The target is the putative secreted P60-like protein from Mycobacterium.

Target sequence: MAHGPGVALAKLRLPSPSGRAGIAVHAALSRLGRPYVWGATGPNQFDCSGLVQWAYAQAGVHLDRTTYQQINEGIPVPRSQVRPGDLVFPHPGHVQLAIGNNLVVEAPHAGASVRVSSLGNNVQIRRPLSGR

Starting nanobody, numbered sequentially along its chain: QVQLVESGGGSVQPGESLRLSCQASGRIEDLISVAWYRQAPGKQRELVARIFNNGDTSYGDSAWGRFTISRDNTRNTVYLQMTSLNVEDTAVYYCNGALIGARPGPYLVSYWGRGTQVTVSS

The two are predicted to dock like this:
Amino acid sequence: MAHGPGVALAKLRLPSPSGRAGIAVHAALSRLGRPYVWGATGPNQFDCSGLVQWAYAQAGVHLDRTTYQQINEGIPVPRSQVRPGDLVFPHPGHVQLAIGNNLVVEAPHAGASVRVSSLGNNVQIRRPLSGR
Amino acid sequence: QVQLVESGGGSVQPGESLRLSCQASGRIEDLISVAWYRQAPGKQRELVARIFNNGDTSYGDSAWGRFTISRDNTRNTVYLQMTSLNVEDTAVYYCNGALIGARPGPYLVSYWGRGTQVTVSS
Repeated sequence: MAHGPGVALAKLRLPSPSGRAGIAVHAALSRLGRPYVWGATGPNQFDCSGLVQWAYAQAGVHLDRTTYQQINEGIPVPRSQVRPGDLVFPHPGHVQLAIGNNLVVEAPHAGASVRVSSLGNNVQIRRPLSGR
Repeated sequence: QVQLVESGGGSVQPGESLRLSCQASGRIEDLISVAWYRQAPGKQRELVARIFNNGDTSYGDSAWGRFTISRDNTRNTVYLQMTSLNVEDTAVYYCNGALIGARPGPYLVSYWGRGTQVTVSS
């Protein structure tokens, strides 16, 4: 009840992923630290679209293989309405998976591993489960 | 659980500076990120700045060029240095900590402080 600085109980708020989107987010997070490999689709190595495809496959949802196909999945979403499970495209050749709290999980590029990164300010977003 | 305590808010005139502090109850480098958010009356809460455990930073559009986020592991504290403040910066500023929890499977865990008020008025 203090107005100034004080100790507050941390609010444990997970963005509640809806059913299949939640499964996809959990699957992608289970791959943190796995290496980026061009052309890889999991379960232990991934490129950017391969991670997203593999993650949604764990939820029984088929996404197309390439980033350029995935950018046409589902419906477009304004950045202000992003939810866990949304596909985030920071530029034409790259896709990430939103996990909440302005964060994404991605397989970023050769020489790196699956990691958590910031949700970019200027991104395209697609929600793949709409109408399914 | 992680507790986050914000301090350093207050009332200032346009053009002045403030430094906000966020002190964590646990080791701050064990969080995957610490971020400052703000919420002005009638607006949605927005990200101001974020620092990751590896030191990488990112900034929201409203903060670019005027605000700097930094971390002092010795003091277990993340700072937001705000300069060139204007009336649009008036808001409650919230510290957010994030980590990846292990059970029942990996998931994002988010902790929020209670916030500190920043008021910029002439």

All structures and outcomes here are computed predictions, not measurements.

## Mutant 1: S110F

Is it true, as a colleague thinks, that S110F binds more poorly than the starting design, our first incumbent?

Result: Yes, predicted binding is weaker. S110 in CDR3 only grazes the target. Phenylalanine rests against target N101 and L103, but the binder shifts and its L108 loses target G100 and L103. The ring may be too bulky here.

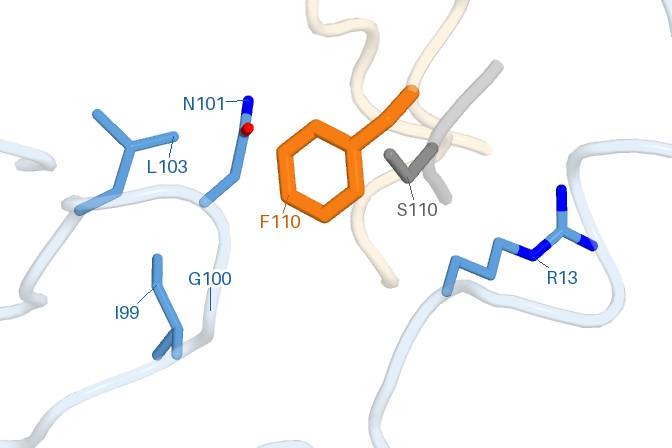
S110F, with the old side chain gray, the new one orange, and target R13, I99, G100, N101 and L103 blue. Only one of the repeated predictions is pictured each time, with dashes for its possible hydrogen bonds; some don't hold up in repeat predictions, and the text doesn't count them.

## Mutant 2: I100V

Is I100V likely to reinforce the interaction?

Result: No, it is predicted to undermine it severely. I100 in CDR3 lies against target loop residue L32, and with valine no reliable pose emerges. This hydrophobic contact may need isoleucine's extra reach.

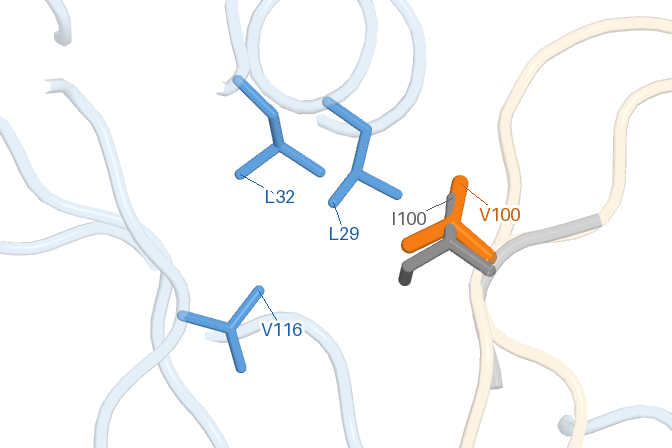
I100V with target L29, L32 and V116.

## Mutant 3: Y59K

Y59K: keep or toss?

Result: Toss; modelled binding worsens. Y59 in CDR2 hydrogen-bonds through its backbone to target N121, which lysine only brushes. Lysine has the same backbone atoms, so the contacts leave the cause unclear.

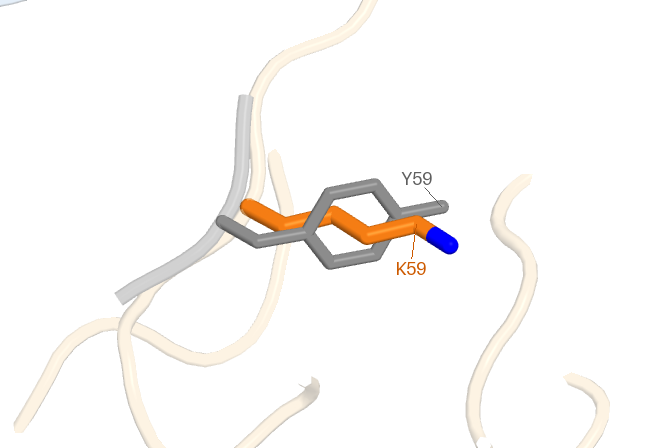
Y59K, with no target residue close enough to draw.

## Mutant 4: L108W

Does L108W make a better binder?

Result: No, a far worse one in prediction. L108 in CDR3 nestles against target strand residues I99, G100 and L103. Tryptophan leaves the binder's placement uncertain, suggesting that its large ring does not fit.

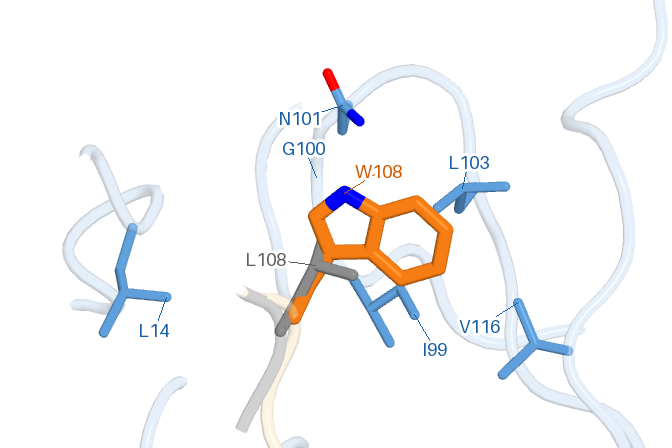
L108W laid onto the incumbent's pose, with target I99, G100, N101 and L103.

## Mutant 5: Y107V

What consequence does Y107V have for binding?

Result: Predicted binding becomes much weaker. Y107 in CDR3 merely skims target helix residues H26 and L29, yet valine leaves no dependable pose. Such faint contacts do not explain so large a loss.

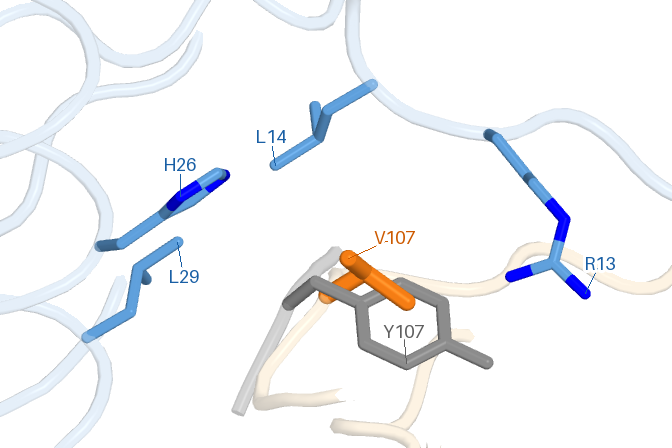
Y107V with target R13, L14, H26 and L29.

## Mutant 6: R50I

Is a colleague right that R50I binds more poorly than the incumbent?

Result: Yes, computed binding is far poorer. R50 in CDR2 hydrogen-bonds to the backbone of target N101 and leans on target L103. Isoleucine's side chain cannot donate that bond, which may be why no convincing pose appears.

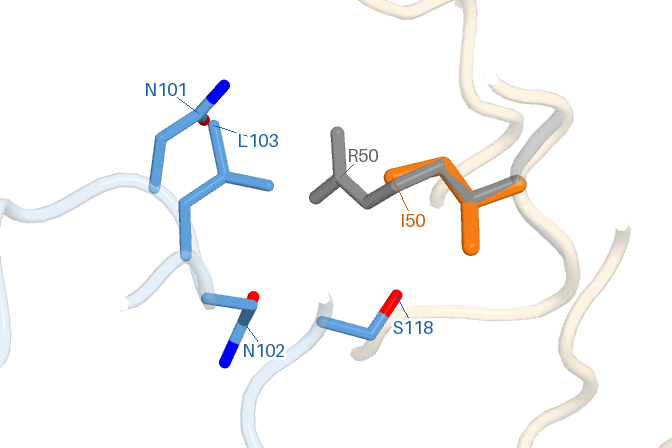
R50I laid onto the incumbent's pose, with target N101, N102, L103 and S118.

## Mutant 7: V109A

Is the interaction likely to be reinforced by V109A?

Result: No, it is expected to be badly undermined. V109 in CDR3 has no steady target contact. Alanine grazes target V7, A8 and L9 in a shifted pose, where binder R45 meets target M1 and binder Y59 loses its bond to target N121. Valine may help shape the loop.

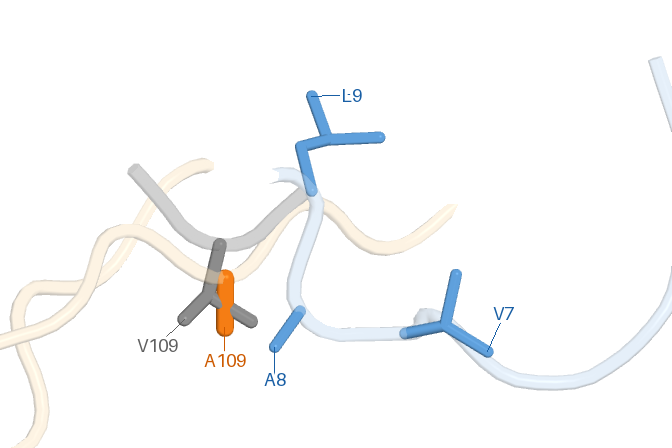
V109A with target V7, A8 and L9, the incumbent laid onto the new pose.

## Mutant 8: S58D

S58D: keep or toss?

Result: Toss; predicted binding worsens sharply. S58 in CDR2 hydrogen-bonds to target strand residue S118. Aspartate gives no trustworthy pose, perhaps because this spot needs a small, neutral hydroxyl.

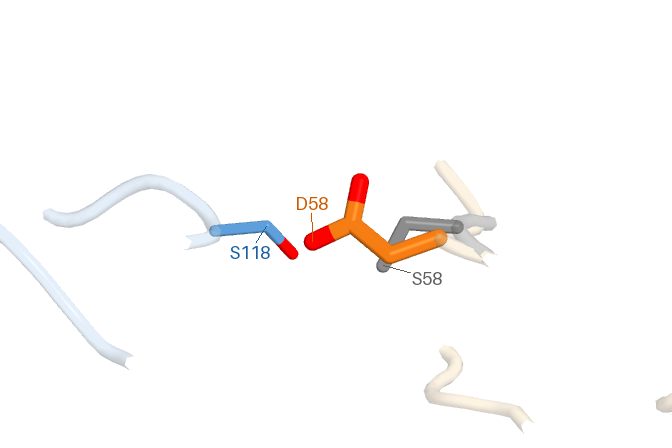
S58D laid onto the incumbent's pose, with target S118.

## Mutant 9: P106V

Does P106V make this nanobody a better binder?

Result: No, a much worse one as modelled. P106 in CDR3 sits against target helix residues L29 and S30, whereas valine just brushes target R13. In the shifted pose, binder Y107 meets target V25 and P84, and framework Y37 loses its hydrogen bonds to target N101 and N102. Proline's rigidity probably positions the loop.

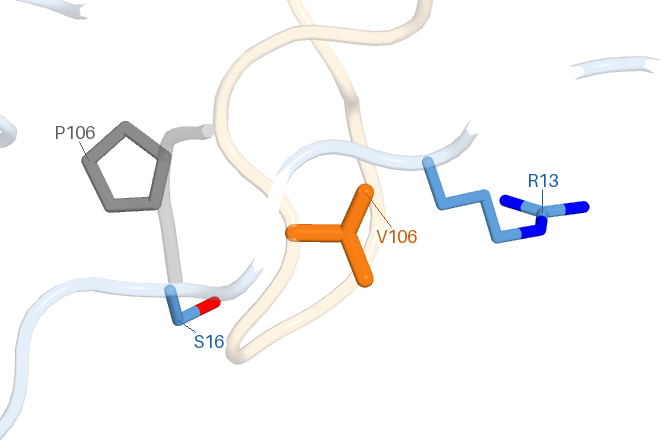
P106V with target R13 and S16, the incumbent laid onto the new pose.

## Mutant 10: Y107R

What does Y107R do to binding?

Result: Predicted binding becomes stronger, and this mutant becomes the incumbent. Tyrosine only skims target H26 and L29, while arginine settles against H26. Its long, flexible side chain may reach the helix more easily.

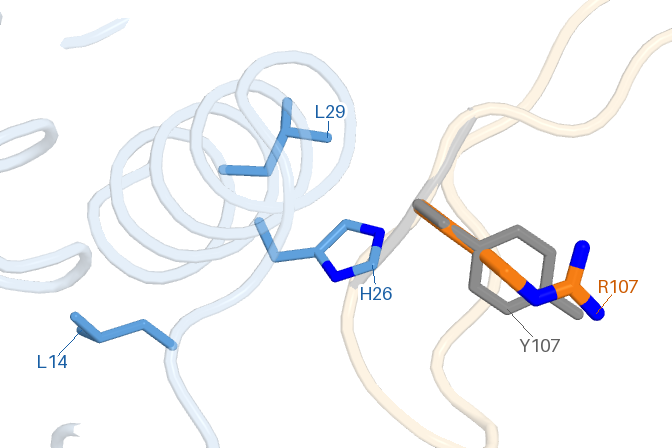
Y107R with target L14, H26 and L29.

## Mutant 11: S58I

Does S58I bind more poorly than the incumbent, as a colleague thinks?

Result: Yes, predicted binding is far poorer. Isoleucine removes the hydroxyl that bonds to target S118, and the binder cannot be placed reliably. As with aspartate, a larger side chain seems a poor substitute for serine.

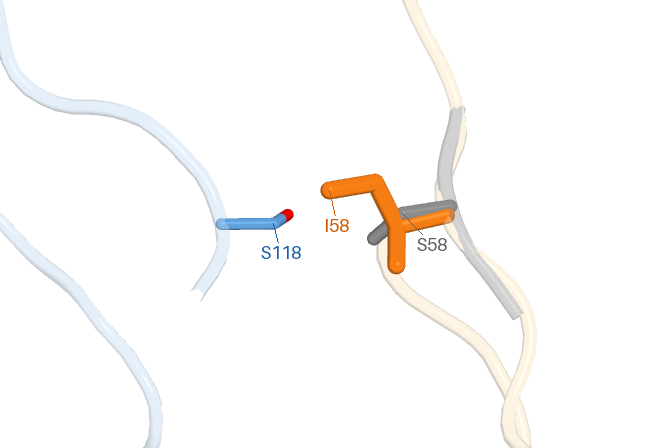
S58I laid onto the incumbent's pose, with target S118.

## Mutant 12: I100V

With R107 now in the binder, is I100V likely to reinforce the interaction?

Result: No, it is predicted to undermine it. I100 now contacts target L29 and L32. Valine retains only L32, and binder L108 loses target G100, again suggesting that side-chain length matters.

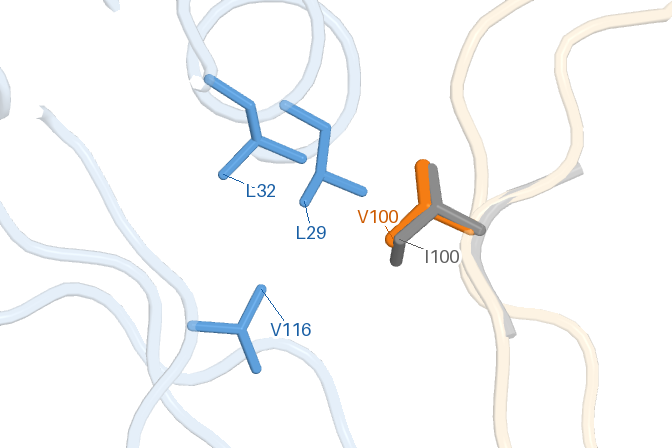
I100V with target L29, L32 and V116.

## Mutant 13: S110L

S110L: keep or toss?

Result: Keep; computed binding improves, and S110L joins Y107R in the incumbent. Serine hardly reaches target N101, but leucine presses against it without the shift seen with phenylalanine. A medium-sized side chain seems to fill the space without crowding.

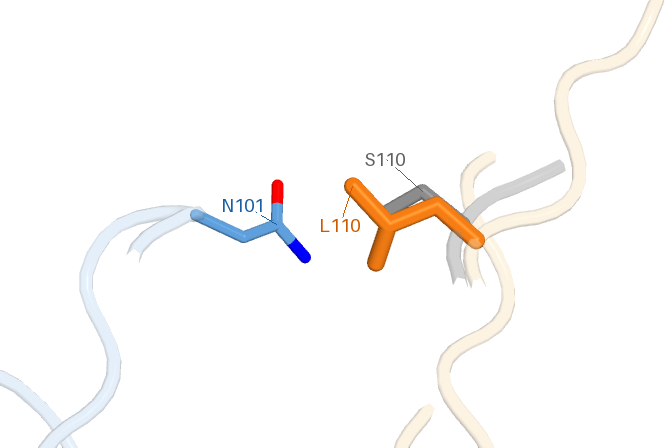
S110L with target N101.

## Mutant 14: A98I

Does A98I make a better binder?

Result: No, it is predicted to make a far worse one. A98 in CDR3 lightly touches target N101 and L103, and isoleucine grazes only L103. The binder moves, its V109 meeting target K11 and its Y37 losing the hydrogen bonds to target N101 and N102. Added bulk may push it off that loop.

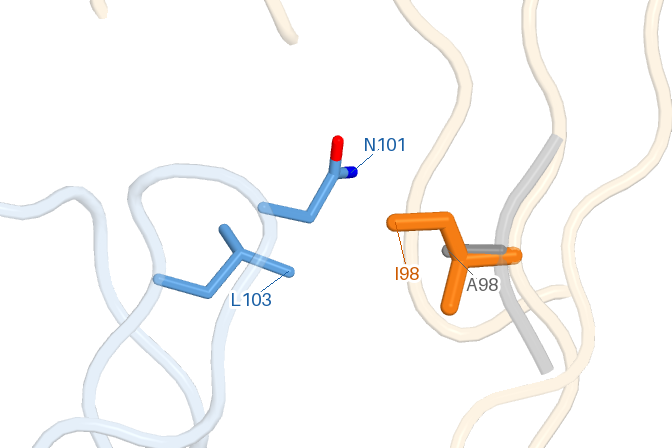
A98I with target N101 and L103, the incumbent laid onto the new pose.

## Mutant 15: Y59R

What consequence does Y59R have for binding?

Result: Essentially none is predicted, so the incumbent stays. Arginine preserves the backbone hydrogen bond to target N121. Binder P106 gains a backbone bond to target H26 while binder Y37 stops resting against target N102, changes that may offset each other.

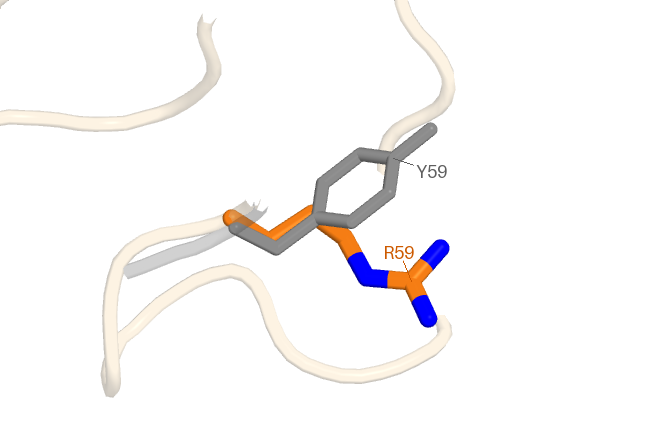
Y59R, with no target residue near enough to show.

## Mutant 16: L108F

Is it true, as a colleague supposes, that L108F binds more poorly than the incumbent?

Result: Yes, modelled binding is much weaker. Leucine fits against target I99, G100 and L103, whereas phenylalanine, like tryptophan, yields no credible pose. Shape appears to matter here beyond hydrophobicity.

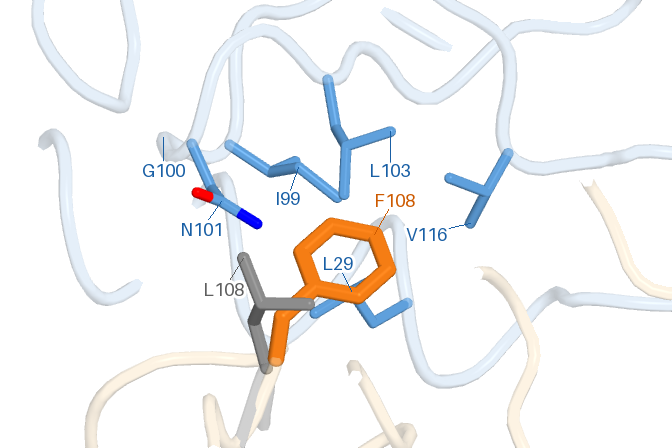
L108F laid onto the incumbent's pose, with target I99, G100, N101 and L103.

## Mutant 17: R50H

Is R50H likely to reinforce the interaction?

Result: No, it is expected to undermine it greatly. Histidine keeps contact with target L103, adds target N102 and hydrogen-bonds to target S118, but loses arginine's bond to the target N101 backbone. The pose shifts, and binder Y37 no longer rests against target N102. The new contacts apparently cannot replace that bond.

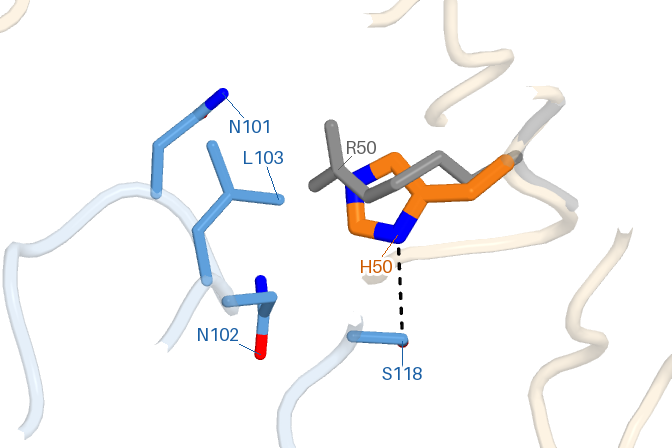
R50H with target N101, N102, L103 and S118, the incumbent laid onto the new pose.

## Mutant 18: Y59I

Y59I: keep or toss?

Result: Either; predicted binding is about the same, and the incumbent stays. The backbone bond to target N121 fades to a light touch, while binder P106 gains a backbone bond to target H26. The bond from position 59 thus seems dispensable.

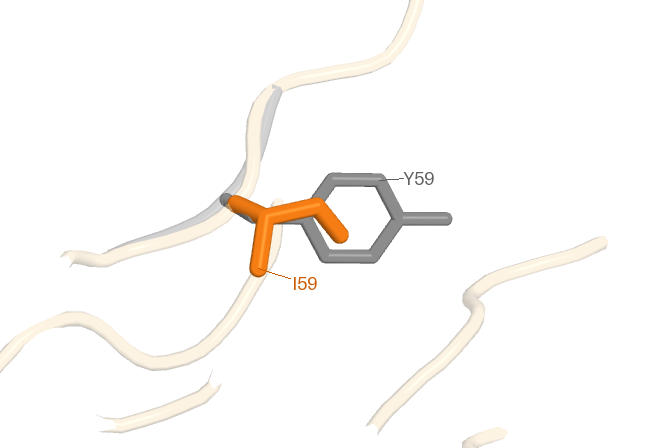
Y59I, with no target residue close enough to draw.

## What this target wants

The best design carries Y107R+S110L. It has a confidently modelled interface and is predicted to bind far better than the start.

Final sequence: QVQLVESGGGSVQPGESLRLSCQASGRIEDLISVAWYRQAPGKQRELVARIFNNGDTSYGDSAWGRFTISRDNTRNTVYLQMTSLNVEDTAVYYCNGALIGARPGPRLVLYWGRGTQVTVSS

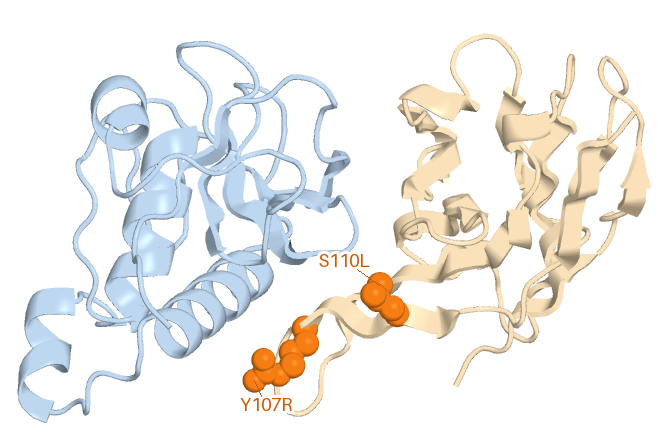
The final complex, with the target pale blue, the binder pale orange, and the side chains of Y107R+S110L as orange spheres.

The predictions favor polar partners around the target's N101–N102 loop: binder Y37, N96 and R50, whose long side chain reaches the target backbone. They also favor a small hydroxyl at binder 58, facing target S118. Binder F52 covers target L103 and V116–S118, while binder I32, L47 and D61 meet target V116, N102 and N121, respectively, though these positions are untested.

In CDR3, the predictions favor leucine at 108 against the target strands, isoleucine at 100 against target L29 and L32, and proline at 106 against the helix. The gains come from firming up faint contacts, with arginine at 107 on target H26 and leucine at 110 on target N101.

They disfavor aromatic rings at binder 108 or 110, added bulk at 58 or 98, and shorter side chains at 50, 100, 107 or 109. Binder position 59 tolerates arginine or isoleucine without benefit, but lysine lowers predicted binding.